# Mutations in a nanobody designed against the ribonuclease P protein component

The target was the bacterial ribonuclease P protein component: MLVLSLEADSASSTVLLALPRNCRLLKPGDFRRVFSSGKRSADVYFTVLARNNGLGRARLGLAISKKRCRRAVDRNHLKRLIRESFRESQTLLSGMDIVVLNKRFIPETRNRRYFVSLSKHWRVLIEKCGQSSPF

The starting nanobody, numbered sequentially along its chain, was: DVQLVESGGGLVQAGGSLRLSCAASGFTLGSYAMYWGRQAPGKGREWVSGITRRGALTAYAKSVKGRFTISRDNAKNTLYLQMNNLKPEDTALYYCARSNPRRPNEFYWGQGTQVTVSS

This is the structural model for those sequences.
């Protein structure tokens, strides 16, 4: 199992490779709240929505559409990239519920471009949501 | 003991610059997201900036964006805030902060360093 082998490596000391259940948006109601009242950041690759959640942790939901990305291998690649970027930024995203939606897939996009895009979205949403966050 | 010691504050005229430092001891800075906050007289403490543990992401309050730059040197266990184009409304006691993983809504704070910006 790939998750177990990464848990044995030094990378596993930071976060489990699979996000724990308490760091995932799983319930339709949680998604609806982010869609209805979330702050928005978008570019050619993603639309990202976020709202304050009142928890001491960040939670991530993925809405990766087959219509916008036909091949399962490409959808799984995007999901992995998004989770990796989220894990790296997770401590700064604390207190936010976040949903990432894909845009129409652009073939031959380098991973670095996806990571730059996601990092900008995290920053924009931390700043939009942080105006109301108690410090 | 977790300690955060800020320095680099002072009196500066409007339009000037200061660089604040935050020396961390009792923990490894590179394992934590870090923050700057400030408190002006008669006001509550406000968030100024944050940075992820490796520096891949930085974020700023609207009032300071474009003028302030947060950075870190994990080898020296030190956090920085470069403040440019300072304004009288930036006058405050500036604190660095680290989150408490056991109590995520609580922070470890330094003693603060005073920044006073004159007209």
């Amino acid at each position: 199992m790939l998750v177990l082998s990464l848990e044995a490596d030094s990378a596993s000391s930071t976060v489990l490779l699979a996000l724990p259940r308490n760091c995932r948006l799983l319930k339709p109601g949680d998604f609806r709240r982010v869609f209805s009242s979330g702050k928005r950041s978008a570019d050619v690759y993603f639309t990202v929505l976020a709202r304050n959640n009142g928890l001491g942790r960040a939670r991530l939901g993925l809405a990766i559409s087959k219509k916008r990305c036909r091949r399962a291998v490409d959808r799984n690649h995007l999901k992995r990239l998004i989770r990796e970027s989220f894990r790296e930024s997770q401590t700064l995203l604390s207190g936010m519920d976040i949903v990432v939606l894909n845009k129409r897939f652009i073939p031959e996009t380098r991973n670095r471009r996806y990571f730059v895009s996601l990092s900008k979205h995290w920053r924009v949403l931390i700043e939009k949501c942080g105006q109301s966050s108690p410090f | 003991d977790v300690q955060l010691v800020e320095s680099g504050g002072g009196l500066v005229q409007a339009g000037g610059s200061l660089r604040l430092s935050c020396a961390a001891s009792g923990f490894t800075l590179g394992s934590y997201a870090m923050y700057w906050g400030r408190q002006a007289p008669g006001k509550g403490r406000e968030w100024v900036s944050g940075i992820t543990r490796r520096g891949a992401l930085t974020a700023y309050a609207k009032s300071v964006k474009g003028r302030f730059t947060i950075s870190r040197d994990n080898a020296k266990n030190t956090l920085y805030l470069q403040m440019n184009n300072l304004k009288p409304e930036d006058t405050a006691l500036y604190y660095c902060a680290r989150s408490n993983p056991r109590r995520p809504n609580e922070f470890y704070w330094g003693q603060g360093t005073q920044v006073t910006v004159s007209s």

All structures and binding effects described here were predicted by computation, and none was measured.

## CDR1 and CDR2 along the target's Glu88 helix

The first mutant changed binder Ala33 to Asn in CDR1, and computed binding stayed about level. Alanine had rested against target Thr91, whereas the asparagine amide hydrogen bonded to the backbone of target Glu88. The pose shifted, bringing binder Tyr35 and Trp47 against target Pro134, but the starting design remained the parent, the best design so far and the basis of the next mutant.

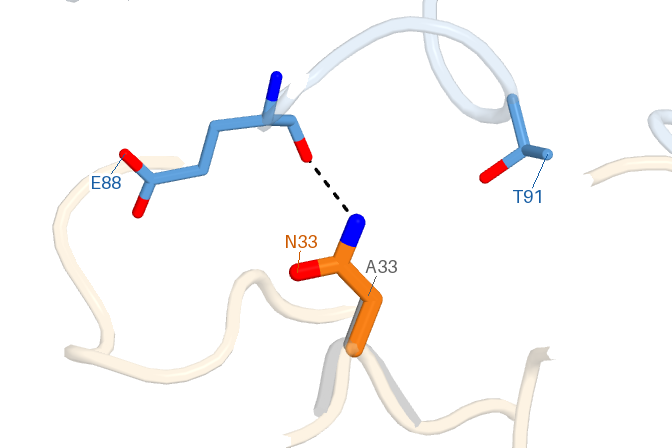
Ala33 to Asn beside target Glu88 and Thr91, with the old binder laid onto the new pose, the old side chain gray, the new one orange and target residues blue. These views use one predicted model apiece and draw its polar contacts as dashes; the discussion ignores those that don't recur across predictions.

Ala33 to Asp with Thr58 to Ile was predicted to be harmless but no improvement, and was not kept. Asp33 replaced packing on target Thr91 with a hydrogen bond, while binder position 58 lost its faint contact with target Arg123 and Glu127. Added packing of binder Trp47 on target Pro134 and binder Leu57 on target Ile126 brought no net benefit.

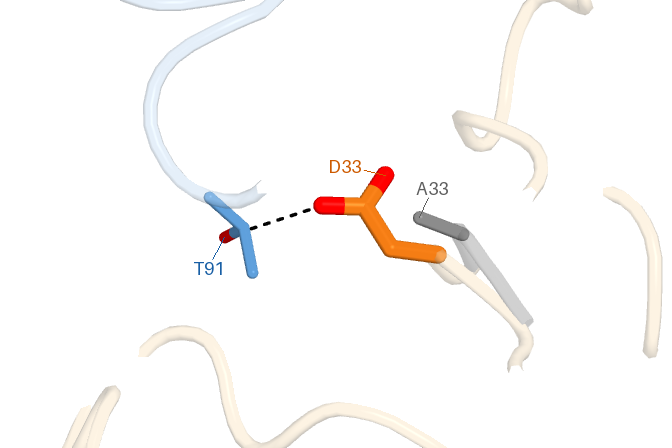
Ala33 to Asp beside target Thr91, with the old binder laid onto the new pose.

With Leu29 to Ile and Ala56 to His, predicted affinity was higher, and this mutant became the parent. Ala56 in CDR2 had only grazed target Glu88; the larger, polar histidine ring lay against it and hydrogen bonded to target Ser89. Binder Tyr35 and Trp47 also gained contacts with the target's C-terminal loop. Position 29 made no lasting target contact in either form, so histidine was the likelier contributor, although the mutations were not separated.

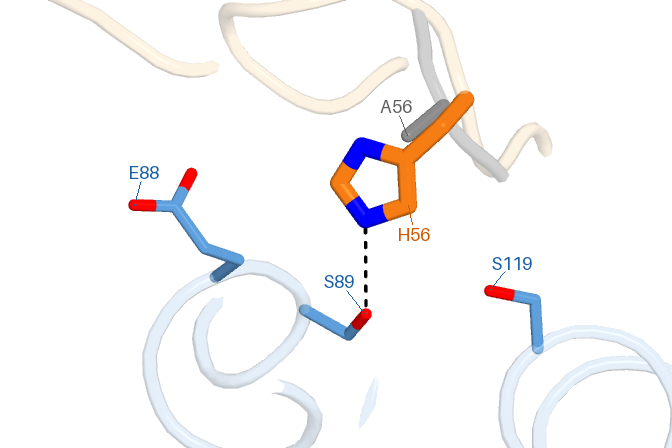
Ala56 to His with target Glu88, Ser89 and Ser119.

Leu57 to Gln with Ala59 to Val sent computed binding sharply down. In the parent, Leu57 bridged two target helices, touching Ser89 and Leu92 on one and Trp122, Arg123 and Ile126 on the other, while Ala59 met target Ile126. The mutant could not be placed reliably. A polar amide may have suited this largely hydrophobic patch poorly, or the branched valine may have crowded it.

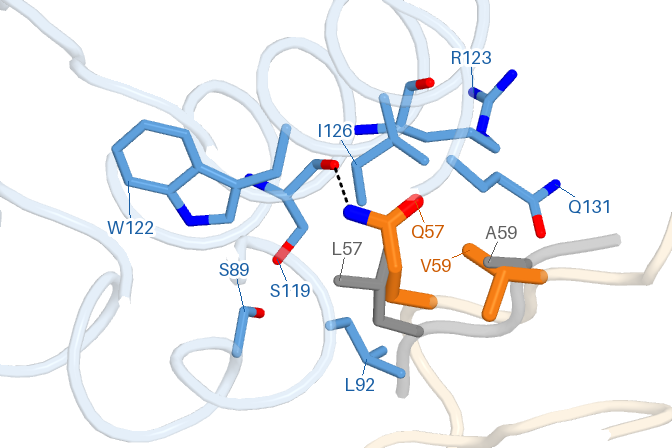
Leu57 to Gln and Ala59 to Val with target Ser89, Leu92, Trp122, Arg123 and Ile126.

Ala33 to Asn, now paired with Asn100 to Ser, had a positive predicted effect, and both mutations were carried forward. This time Asn33 hydrogen bonded to target Thr91 as well as the Glu88 backbone, and binder Tyr35 gained a hydrogen bond and packing with Thr91. Position 100 in CDR3 had no stable target contact before or after. Since Asn33 alone had been neutral in the starting design, the gain may have depended on Ser100 or on the mutations already adopted.

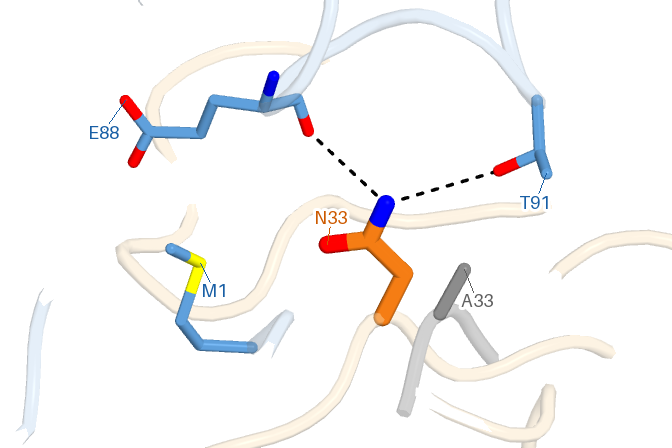
Ala33 to Asn with target Met1, Glu88 and Thr91.

## The surface around target Leu92 and Glu88

Thr52 to Lys made the nanobody far less likely to bind, by the model. The compact threonine had sat against target Leu92, and no dependable pose emerged with lysine. A long, charged side chain was probably hard to accommodate against that leucine.

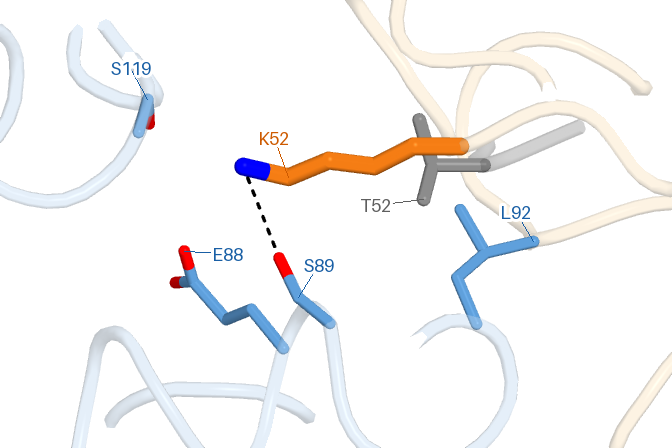
Thr52 to Lys with target Glu88, Ser89, Leu92 and Ser119.

Arg54 to Ile with Thr58 to Asp lowered predicted affinity. Isoleucine still touched target Glu88 but could not replace arginine's salt bridge to it. Asp58 formed a new salt bridge with target Arg123, and in the shifted pose target Thr91 gained contacts with CDR3 while losing its hydrogen bond to binder Asn33. The new charge pair apparently did not repay the losses, though neither mutation was tested alone.

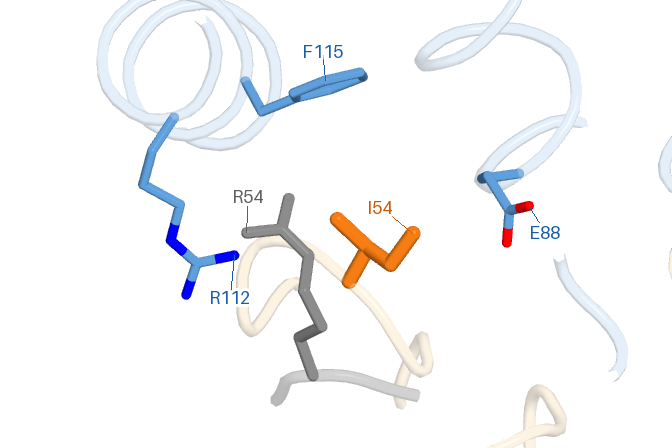
Arg54 to Ile with target Glu88, Arg112 and Phe115, the old binder laid onto the new pose.

Asn33 to Asp, on its own, was predicted to be harmful. Aspartate kept the hydrogen bond to target Thr91 but, lacking the amide donor, lost the one to the Glu88 backbone. Binder Arg53 also lost its salt bridge to Glu88, and binder Tyr35 its packing on Thr91. Aspartate had been tolerated in place of alanine, so its cost here probably reflected disruption of the polar network this parent had acquired.

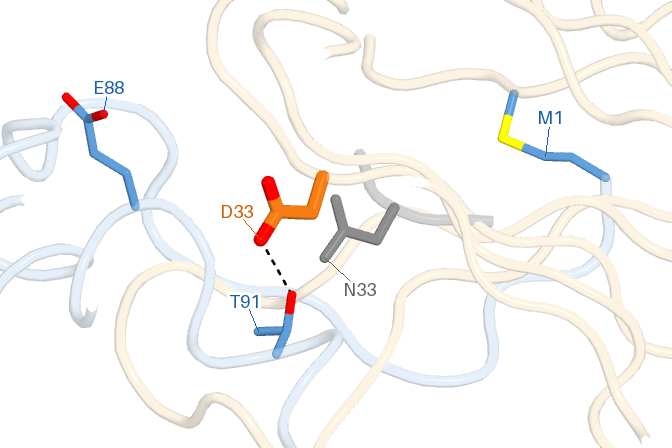
Asn33 to Asp with target Met1, Glu88 and Thr91.

## CDR2 between the two target helices

The predicted effect of Leu57 to Trp with Phe107 to Trp was strongly negative. Leu57 had contacted target Leu92, Arg123 and Ile126, and Phe107 in CDR3 had lain against target Pro134 and Phe135. No convincing complex was obtained. Either indole could have been too bulky for its site.

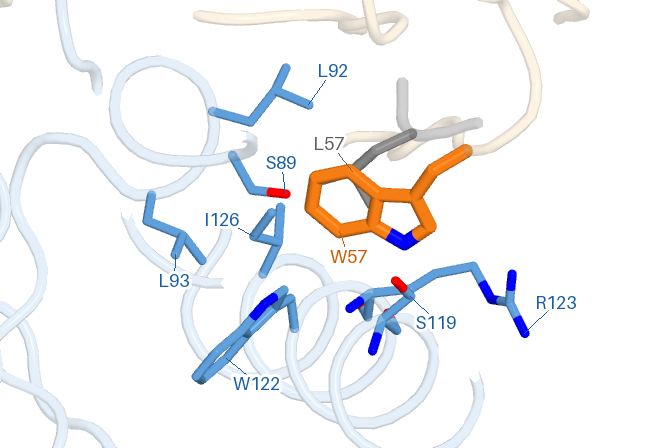
Leu57 to Trp among target Leu92, Trp122, Arg123 and Ile126.

For Tyr32 to Arg with Leu57 to Asn, predicted affinity was much lower. Position 32 held no consistent target contact in either form. Asn57 exchanged leucine's packing for hydrogen bonds to target Ser89, Arg123 and the Ser119 backbone. As the pose moved, binder His56 lost its hold on target Glu88 and Ser89, and binder Asn33 its bond to target Thr91. New hydrogen bonds seemed a poor substitute for hydrophobic packing here, although Arg32 may have contributed.

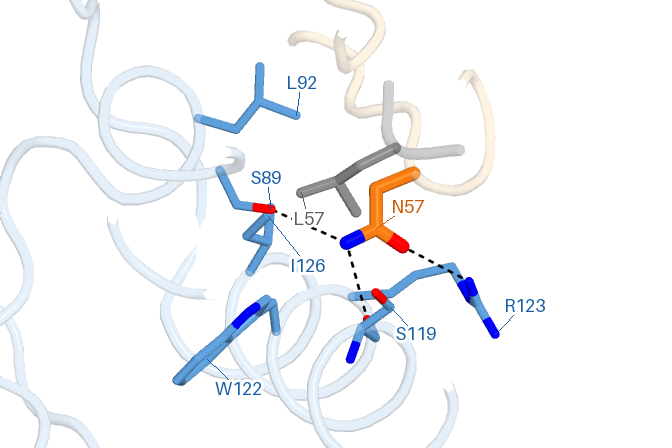
Leu57 to Asn among target Ser89, Leu92, Ser119, Arg123 and Ile126.

When Asn33 to Asp was combined with His56 to Thr, computed binding fell steeply. His56 had touched target Glu88 and hydrogen bonded to Ser89 and, through its own backbone, to Arg123; the shorter threonine merely brushed target Ser119. Asp33 scarcely reached target Glu88 and Thr91, and binder Tyr35 and Arg53 lost contacts too. The drop exceeded that for Asp33 alone, suggesting an additional cost of removing histidine.

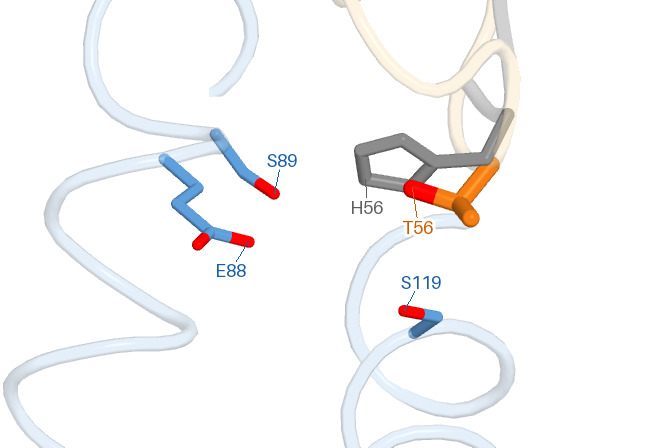
His56 to Thr with target Glu88, Ser89 and Ser119.

The single mutation Leu57 to Phe was predicted to be very harmful. Leucine had fitted against target Leu92, Arg123 and Ile126, but the phenylalanine mutant found no reliable pose. Hydrophobicity alone was therefore insufficient, and the site probably preferred a branched aliphatic shape to a larger, flat ring.

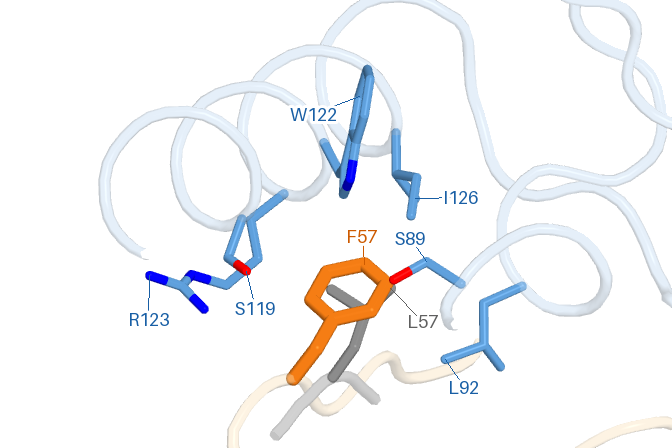
Leu57 to Phe among target Leu92, Trp122, Arg123 and Ile126.

## CDR1 behind the contact surface

Met34 to Leu raised computed binding and gave the next parent. Neither side chain made sustained contact with the target. Elsewhere, binder Leu57 regained packing on target Ser89, and binder Asn33 lost its hydrogen bond to target Thr91. These contacts did not clearly explain the gain; position 34 usually faces the nanobody core, so leucine may have altered the support beneath the loops.

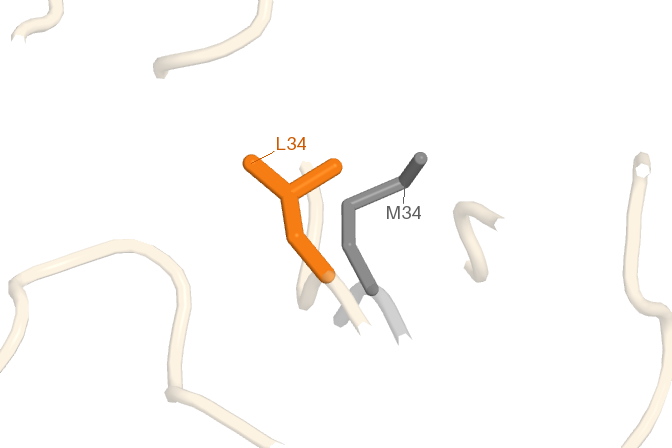
Met34 to Leu, with no target residue near enough to be drawn.

Thr28 to Asn left predicted affinity essentially unchanged, and the parent was retained. Neither small polar residue engaged the target, consistent with a position outside the interface.

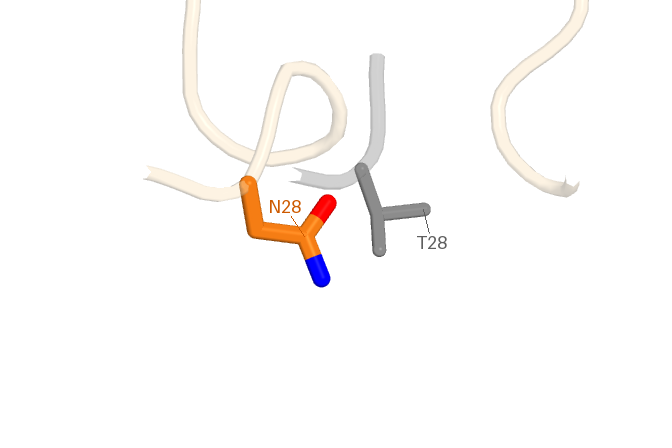
Thr28 to Asn, with no target residue near enough to be drawn.

## Positions flanking the helical patch and the target's C-terminal loop

His56 to Lys with Ala59 to Tyr had a large negative predicted effect. In the parent, His56 hydrogen bonded to target Ser89 and Arg123, and Ala59 now lay against target Leu92. The mutant had no trustworthy pose. Flexible lysine may have failed to reproduce the ring's bond to Ser89, or tyrosine may have overfilled a space suited to a methyl group.

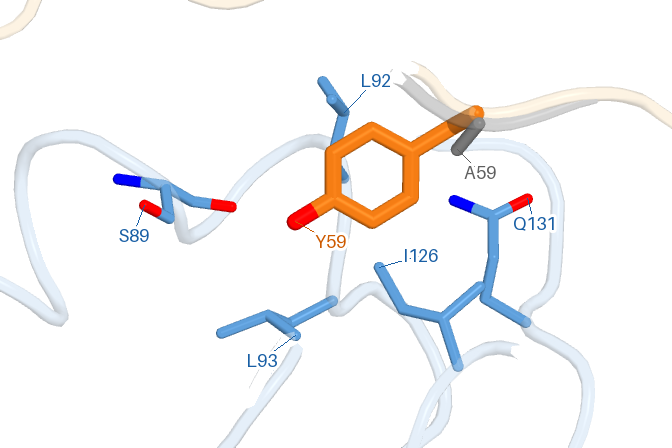
Ala59 to Tyr near target Leu92, Ile126 and Gln131, with the mutant laid onto the parent's pose.

Asn33 to Asp and His56 to Thr, repeated on the Leu34 parent, again gave much lower predicted affinity. Both positions exchanged their hydrogen bonds for glancing contacts. Binder Tyr35 lost its bond to target Thr91, Arg53 its salt bridge to target Glu88, and Pro104 its packing on target Gln90. Extra packing on target Pro134 and Glu127 evidently could not offset this loosening along the helix.

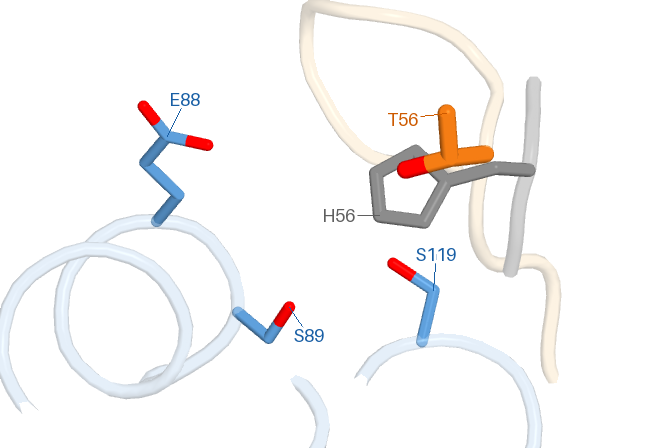
His56 to Thr beside target Glu88, Ser89 and Ser119.

A mutant carrying Asn33 to Asp and Gly50 to Tyr was, by the model, far less likely to bind. Asn33 had bonded to the backbone of target Glu88, while Gly50 had only just reached target Leu92. No reliable complex was predicted. Aspartate had been less damaging alone in the previous parent, so a bulky ring where there had been no side chain probably added a steric penalty.

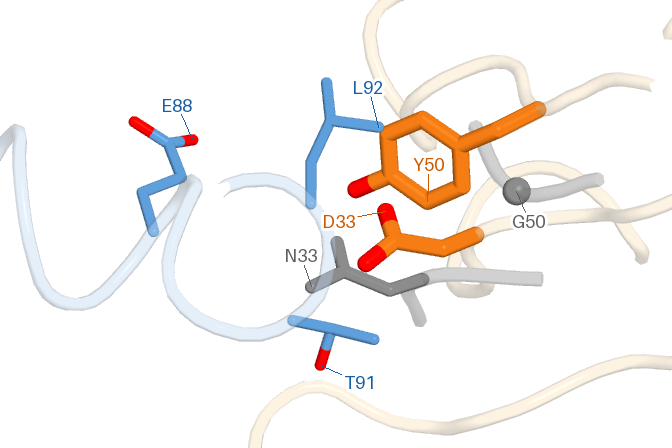
Gly50 to Tyr and Asn33 to Asp with target Glu88, Thr91 and Leu92.

His56 to Thr with Phe107 to Trp drove computed binding far down. Thr56 lost the hydrogen bonds to target Ser89 and Arg123 and only skimmed Ser119, whereas Trp107 preserved the packing on target Pro134 and Phe135. Binder Arg45 and Ala59 gained packing, but binder Leu57 and Pro104 parted from target Ser89 and Gln90, respectively. The contacts pointed to position 56, without excluding a cost from tryptophan.

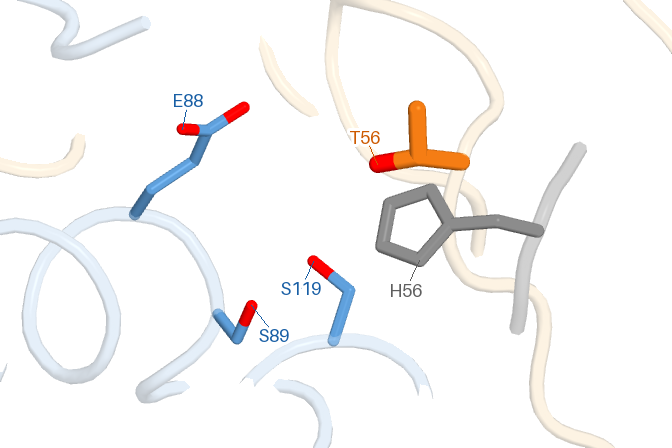
His56 to Thr near target Glu88, Ser89 and Ser119.

## The interface as a whole

The best design overall was the Leu34 parent: DVQLVESGGGLVQAGGSLRLSCAASGFTIGSYNLYWGRQAPGKGREWVSGITRRGHLTAYAKSVKGRFTISRDNAKNTLYLQMNNLKPEDTALYYCARSSPRRPNEFYWGQGTQVTVSS

It carried Leu29 to Ile, Ala33 to Asn, Met34 to Leu, Ala56 to His and Asn100 to Ser. Its predicted affinity was far higher than that of the starting nanobody, and its interface was modelled with confidence.

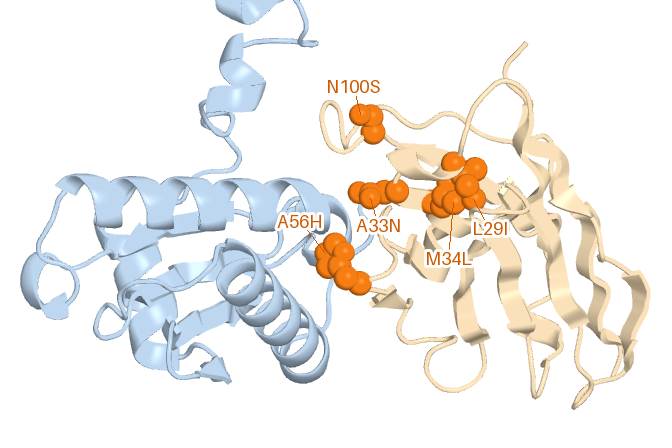
The whole final complex, with the target pale blue, the binder pale orange and side chains that differ from the start as orange spheres.

The predictions favored a closely fitted hydrophobic center, with binder Leu57 against target Leu92, Trp122, Arg123 and Ile126, and small residues at binder positions 50, 52 and 59 around target Leu92. Beside it, they favored polar partners for the Glu88 helix: binder Asn33 for the Glu88 backbone, Arg53 and Arg54 for its carboxylate, His56 for target Ser89 and Tyr35 for target Thr91. The binder's aromatic Tyr35, Trp47, Phe107 and Trp109 gathered around target Phe135, and binder Lys65 paired with target Glu127, although none of these was mutated in isolation.

The clearest things to avoid, by the model, were lysine at binder position 52, phenylalanine at 57 and aspartate in place of Asn33. Paired mutations also argued against polar residues or tryptophan at 57, added bulk at 50 or 59, and replacement of His56 or Arg54. Away from the contacts, the predictions preferred leucine to methionine at binder position 34.